Designing a minibinder for a Burkholderiaceae cupin domain

The site posed a problem of mixed chemistry. It consisted mostly of β-strands, with nonpolar side chains lying close to glutamates and histidines, so a binder had to cover the greasy surface without stranding polar groups away from water. The target was a cupin type-2 domain-containing protein from Burkholderiaceae.

Target sequence: MTIKHHFSAGGVYAREQTLHAGEEVQKHVHDYDHLSYLAHGTAMLDVDGELSVLHGPCMLEVKAGRVHRITALTNLTWLCIHAESVADPETLMKG

The starting minibinder, of 91 residues: MSFFEFLAEKASEPENEGAAFFRKFMREAAETGNAKAAFKAFENFESESGKKLYKAFLKLKPTKTKSGILIYQFNEEFEDAAEEFEEEYRQ

Backbone model:
Amino acid sequence: MTIKHHFSAGGVYAREQTLHAGEEVQKHVHDYDHLSYLAHGTAMLDVDGELSVLHGPCMLEVKAGRVHRITALTNLTWLCIHAESVADPETLMKG
Amino acid sequence: MSFFEFLAEKASEPENEGAAFFRKFMREAAETGNAKAAFKAFENFESESGKKLYKAFLKLKPTKTKSGILIYQFNEEFEDAAEEFEEEYRQ
């Protein structure tokens, strides 16, 4: 797994993760709505026990309070977009 | 490079006229978590490729999972418009 961090003026943070098949992103929950993007590849999305298969390219609106986990079914790239003003410290400090 | 990787990189670059639109998109995305709000940054974009991209996005019909996740599956029309836009602004 590789991680790229994008910082822009105005306090926006985008975390780009490239996963090999079989790798996963640990369960996350945020107290705000956020956008995620599957750039390419196929992912299994687990939201509160509901499983969905996602084929990139696609964008997701994830509601506040939803616990989610992503497992790579193929090699894939996943991006999450956050505002520093609302992002939790763990999200901003992961690197 | 994917479209959102491109936007994230462009939004991070020094201030210029084009960069303001990329930053507006990213800010709306981050603050709202709403795809329509983010893509509204392209509503009045000055280039034909940007206008084409916005129109392609507006044609998309998101699906909703039982847990309430909205999914915008991008299609060939959107991806073609995005590639054209990237080519114009890659410099």

In the starting model, the binder laid helices across the target's sheet and paired a strand with the target backbone from P57 to E61. Nothing was measured; all structures and changes in binding were predictions. A script chose the mutations, and each variant was compared with its parent, the best design up to that point.

1. The first variant combined A35V, I69R and E79S. Binder A35 had a backbone hydrogen bond to target E61, I69 lay against target V47, L60 and V62, and E79 rested on target P57. Predicted affinity fell, and the parent stayed. V35 added contact with target L35 and M59, but S79 nearly let go of P57, while R69 lost V62 and approached target R66. Putting a charge on a nonpolar patch, beside a like charge, was a plausible cause, though it was not isolated.

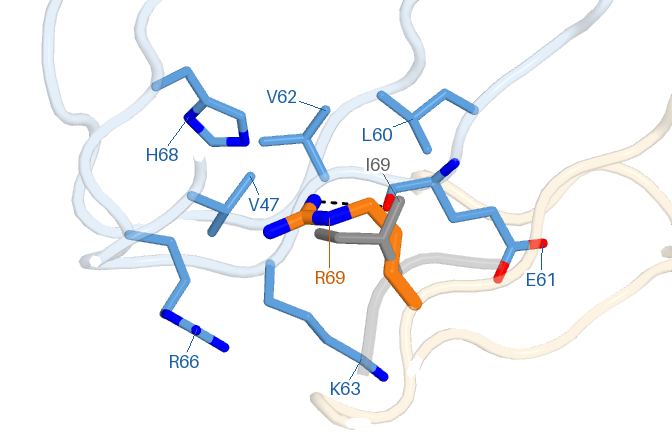
I69R near target V47, L60, V62 and R66, with the old side chain gray, the new one orange and target residues blue. Throughout, dashed lines are the polar contacts of just the one model drawn; the discussion ignores those that don't recur across predictions.

2. N34S changed a binder loop residue that only grazed target L35 and E61. Predicted binding was unchanged, so the mutation was not kept. Serine made the same faint contacts, suggesting that this position contributed little.

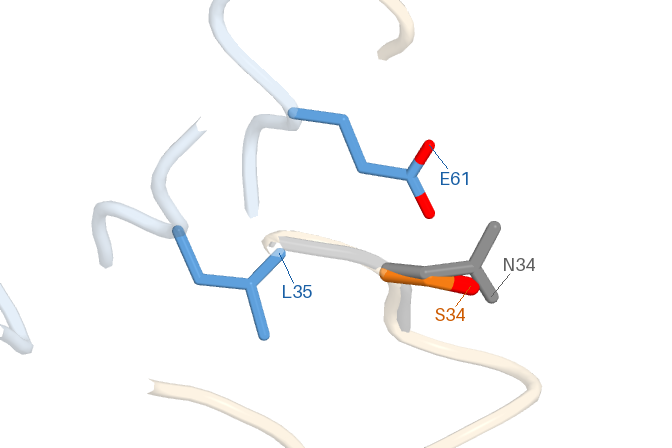
N34S beside target L35 and E61.

3. A30G removed a methyl group in the binder's second helix that sat against target V12, H82 and A83. The variant came out level in the prediction and was set aside. Glycine scarcely reached the patch, but binder E31 gained a hydrogen bond to target S85, which may have compensated.

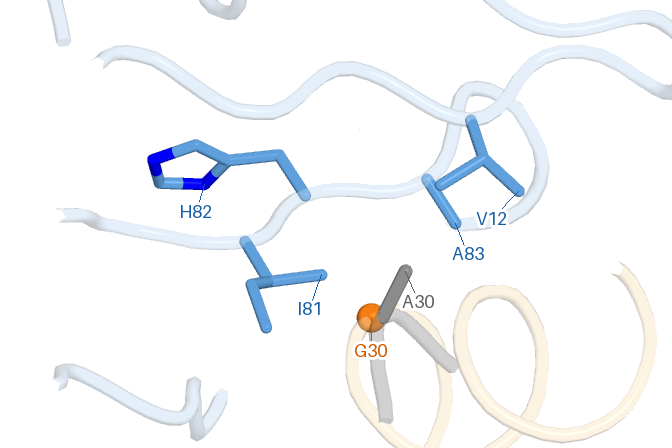
A30G facing target V12, I81, H82 and A83.

4. L70Y altered the binder's pairing strand, where leucine touched target E61 and shared a backbone hydrogen bond with it. Predicted affinity held steady, and the parent was retained. Tyrosine preserved both interactions, probably because main-chain pairing depended little on which of these side chains was present.

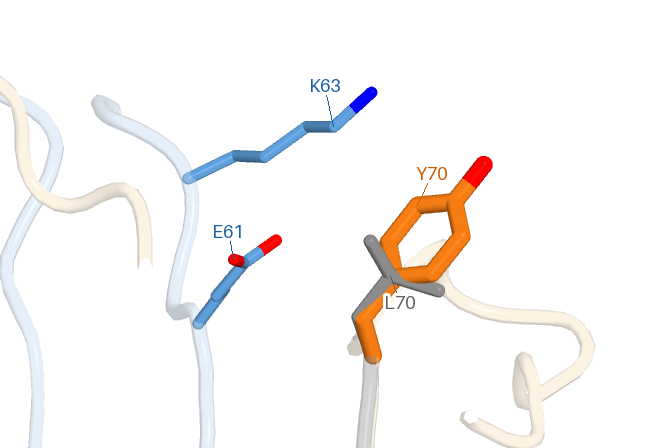
L70Y alongside target E61 and K63.

5. A30V enlarged the binder alanine that met target V12, H82 and A83. There was no predicted gain or loss, and alanine stayed. Valine also reached target I81, but the salt bridge from binder E9 to target K4 disappeared. The patch seemed to accept a somewhat larger nonpolar group without net benefit.

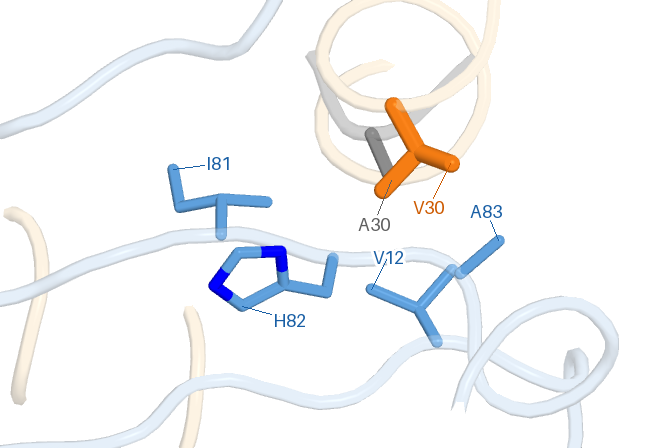
A30V among target V12, I81, H82 and A83.

6. N34D put an acid in place of the binder asparagine that skimmed target L35 and E61. The prediction showed essentially no change, and the parent stood. Aspartate lay near the like charge of E61, but water at this peripheral position may have screened the repulsion.

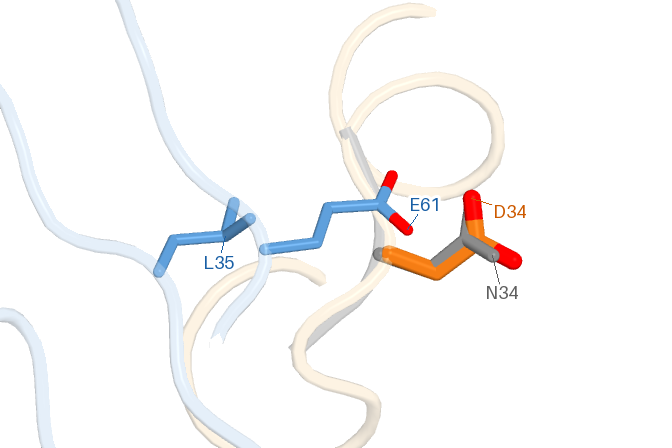
N34D next to target L35 and E61.

7. E9D shortened the glutamate in the binder's first helix that formed a salt bridge with target K4. Predicted affinity stayed about the same, and glutamate was retained. Aspartate lost the bridge and merely brushed target H6. The ion pair was apparently worth little, as is common on wet protein surfaces.

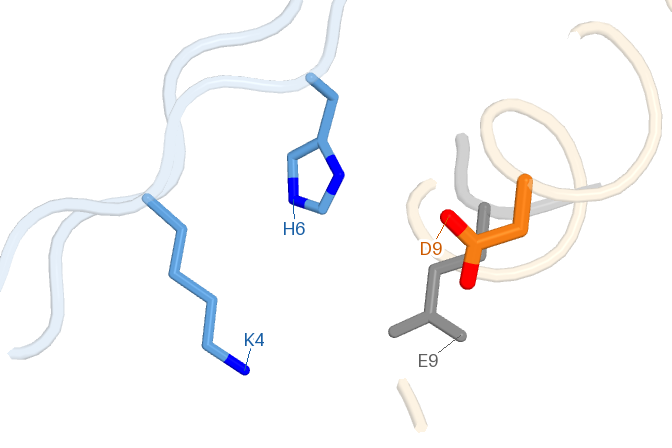
E9D with target K4 and H6.

8. E5Q replaced a glutamate in the same helix, which touched target L79 and sat close to the negative charge of target E16. Predicted affinity rose, and this variant became the parent. Glutamine kept both contacts and formed a hydrogen bond to E16. The likely explanation was that an amide of nearly the same shape removed the repulsion and offered the carboxylate a donor.

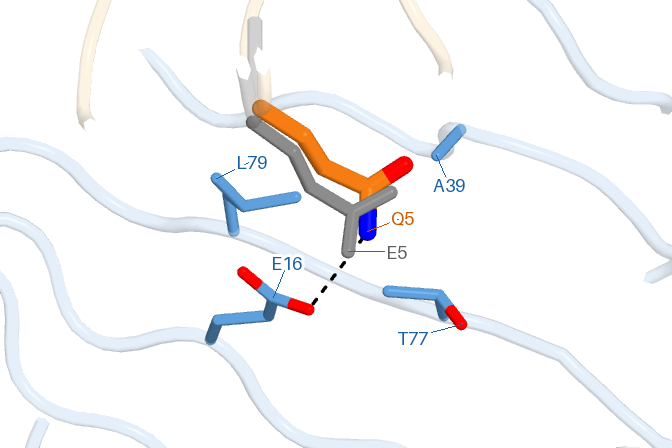
E5Q near target E16, A39, T77 and L79.

9. With Q5 in place, S12K lengthened a binder serine that hardly reached target F7 and S8. Predicted binding was unchanged, and the mutation was dropped. Lysine lay along target H6, F7 and S8 and hydrogen-bonded to H6. The cost of ordering its flexible chain may have cancelled those contacts.

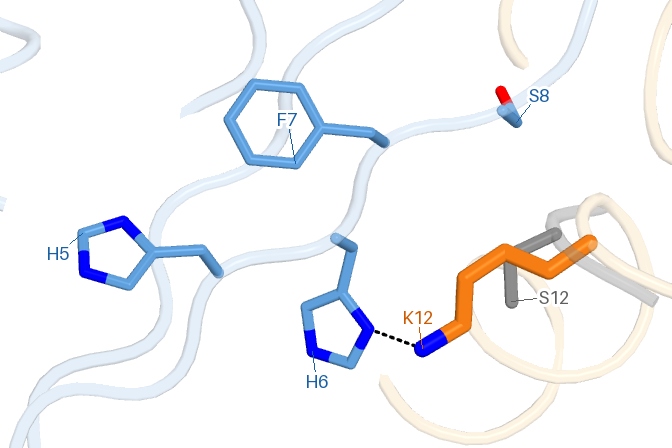
S12K beside target H5, H6, F7 and S8.

10. F4V, T32Y and S67T came together. Binder F4 covered target Y37, M59 and I81, T32 grazed target D33, and S67 touched target V47 and hydrogen-bonded to target E50 and R66. The variant tied in the prediction and was not adopted. V4 held only Y37, Y32 remained peripheral, and T67 preserved the loop's bonds. A new hydrogen bond from binder S2 to target Y37 may have helped offset the lost packing.

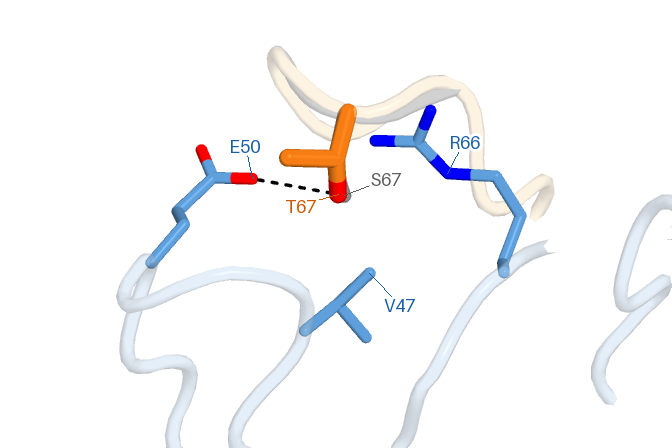
S67T with target V47, E50 and R66.

11. A29K replaced an alanine in the binder's second helix that rested on target I81. The result was a predicted loss, so alanine remained. Lysine contacted target L35 instead, and binder A30 lost target V12. A long, charged side chain probably fitted poorly against this nonpolar surface.

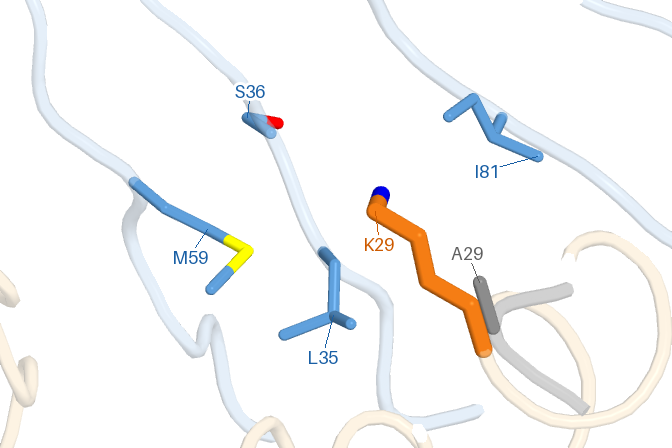
A29K facing target L35, M59 and I81.

12. The next variant carried S2W, K66H and S67M. Binder S2 lay against target Y37 and A39, while binder K66 and S67 bonded to target E50 through their backbones, S67 also through its hydroxyl. Predicted affinity fell sharply, and the variant was discarded. It could not be placed reliably on the target, so its contacts were unknown. Crowding by tryptophan and loss of the S67 hydroxyl were both possible causes.

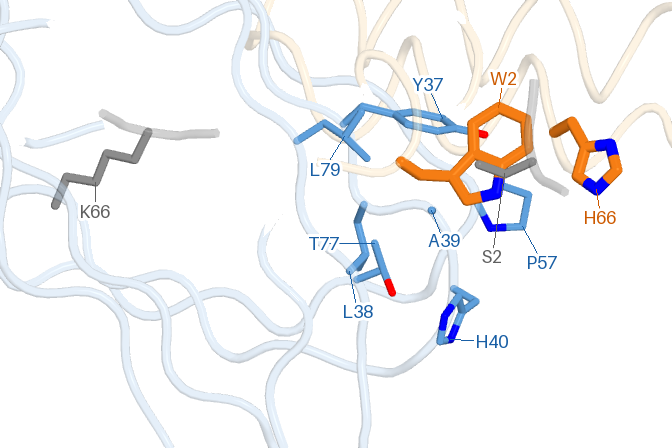
S2W and K66H, with the variant overlaid on the parent's pose and target Y37, A39, H40 and P57 among the residues drawn.

13. M26W exchanged a methionine in the binder's second helix that lay on target V12 and I81. This variant came out behind in the prediction, and methionine was kept. Tryptophan touched the same residues, so the contacts did not explain the result. Perhaps a rigid ring followed the surface less well than a flexible chain.

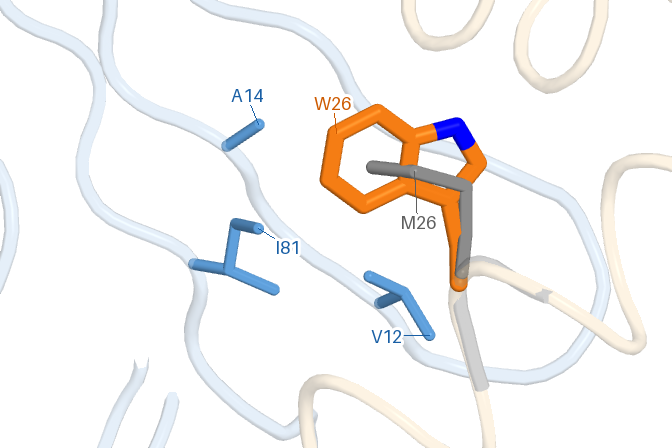
M26W over target V12, A14 and I81.

14. A8L, A35M and F74S were introduced at once. Binder A8 touched target H6, A35 bonded through its backbone to target E61, and F74 covered target Y37, P57, C58 and M59. Predicted binding was improved, and all three passed into the new parent. L8 extended to target A14, and M35 spread over target L35, M59 and E61. S74 held only P57, keeping its backbone hydrogen bond, while binder Y72 and F78 now met M59. Better nonpolar coverage plausibly outweighed the missing ring, but no single mutation could be credited.

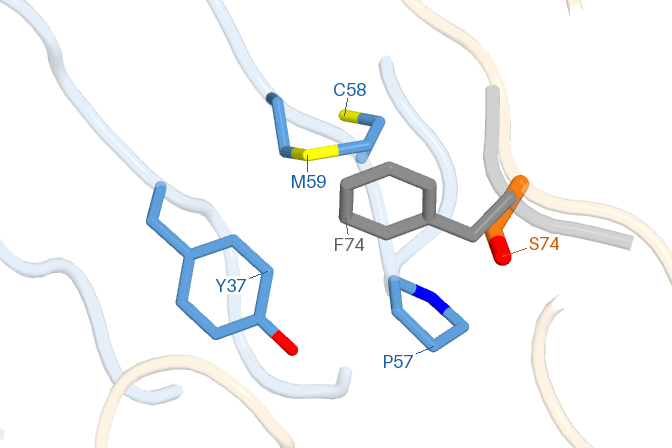
F74S beside target Y37, P57, C58 and M59.

15. R23M, I71V and Y72F followed. Binder R23 touched target A9, I71 lay on target L54 and L60, and Y72 leaned on target M59 and paired with its backbone. There was a large predicted loss, and the parent stayed. The binder shifted on the target: M23 found no stable partner, V71 traded L54 for target C58, and F72 kept only its backbone bond. Losing support on both helix and strand may have allowed the movement.

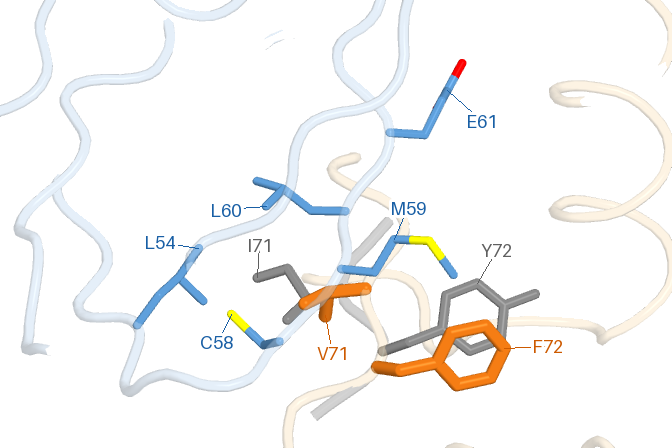
I71V and Y72F along target L54, C58, M59 and L60.

16. A30S added a hydroxyl to the binder alanine facing target V12, H82 and A83. The mutation was expected to reduce affinity and was rejected. Serine kept those contacts, and binder E31 gained a hydrogen bond to target S85. Since glycine and valine had been tolerated, albeit in an earlier parent, the cost of stripping water from the hydroxyl seemed a likelier cause than size.

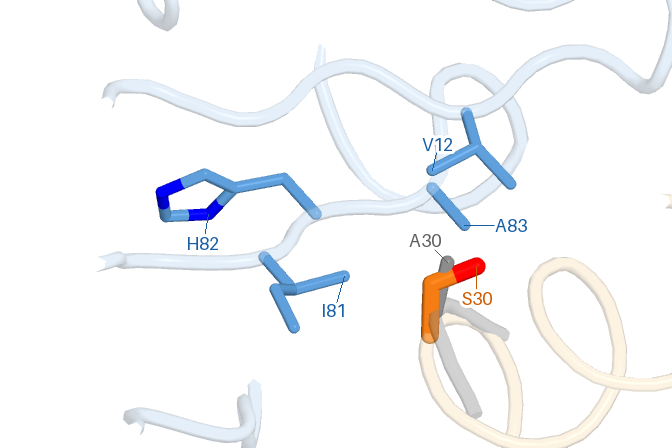
A30S against target V12, I81, H82 and A83.

17. Y72F alone removed the hydroxyl from the binder tyrosine that paired with target M59. Predicted affinity was about the same, and the parent was retained. Phenylalanine kept the backbone bond and the packing, and also touched target E61. This suggested that the predicted loss in variant 15 had come from R23M, I71V or the combination.

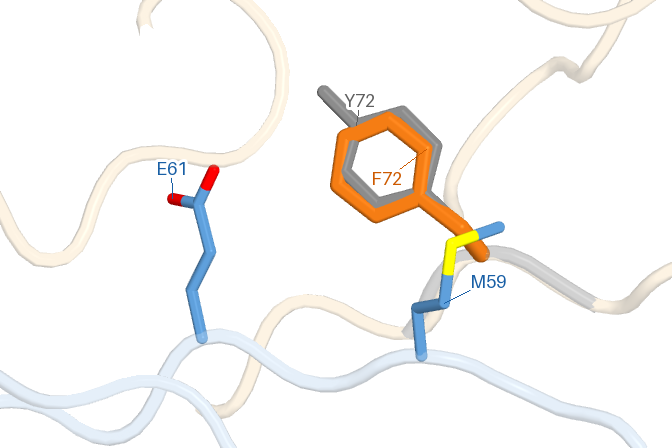
Y72F next to target M59 and E61.

The best design was variant 14, which carried E5Q, A8L, A35M and F74S. It came out far ahead of the start in the prediction, with a confidently modelled interface.

Its sequence: MSFFQFLLEKASEPENEGAAFFRKFMREAAETGNMKAAFKAFENFESESGKKLYKAFLKLKPTKTKSGILIYQSNEEFEDAAEEFEEEYRQ

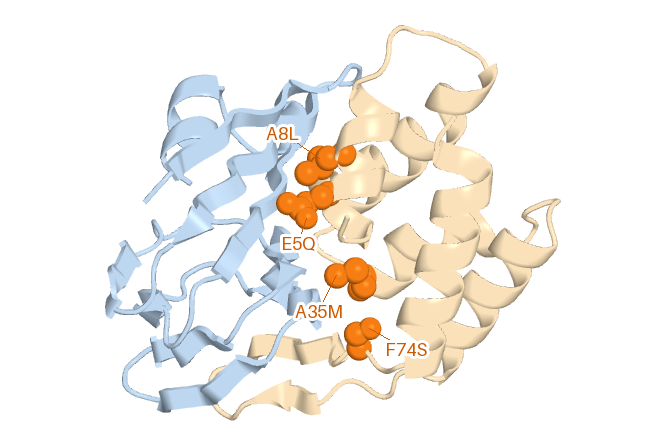
The whole final complex, with the target pale blue, the binder pale orange and the side chains that differ from the start as orange spheres.

The predictions favored a binder that paired its backbone at positions 70, 72 and 74 with target E61, M59 and P57. Nonpolar binder I69 and I71 flanked that pairing, and a small hydroxyl residue at 67 bonded to target E50. On the binder's helices, they favored a neutral hydrogen-bond donor at 5 facing target E16, methionine at 26, alanine at 29 and a small residue without a polar group at 30. Leucine at 8 and methionine at 35 extended the cover of the target's sheet, although they were favored only as a set with serine at 74.

Mutations at binder positions 9, 12 and 34 made little predicted difference. The predictions argued against an acid at 5, tryptophan at 26, lysine at 29 and serine at 30. Less certainly, because the mutations came in groups, they also disfavored arginine at 69, bulky residues at 2 and 67, and replacing R23 together with I71.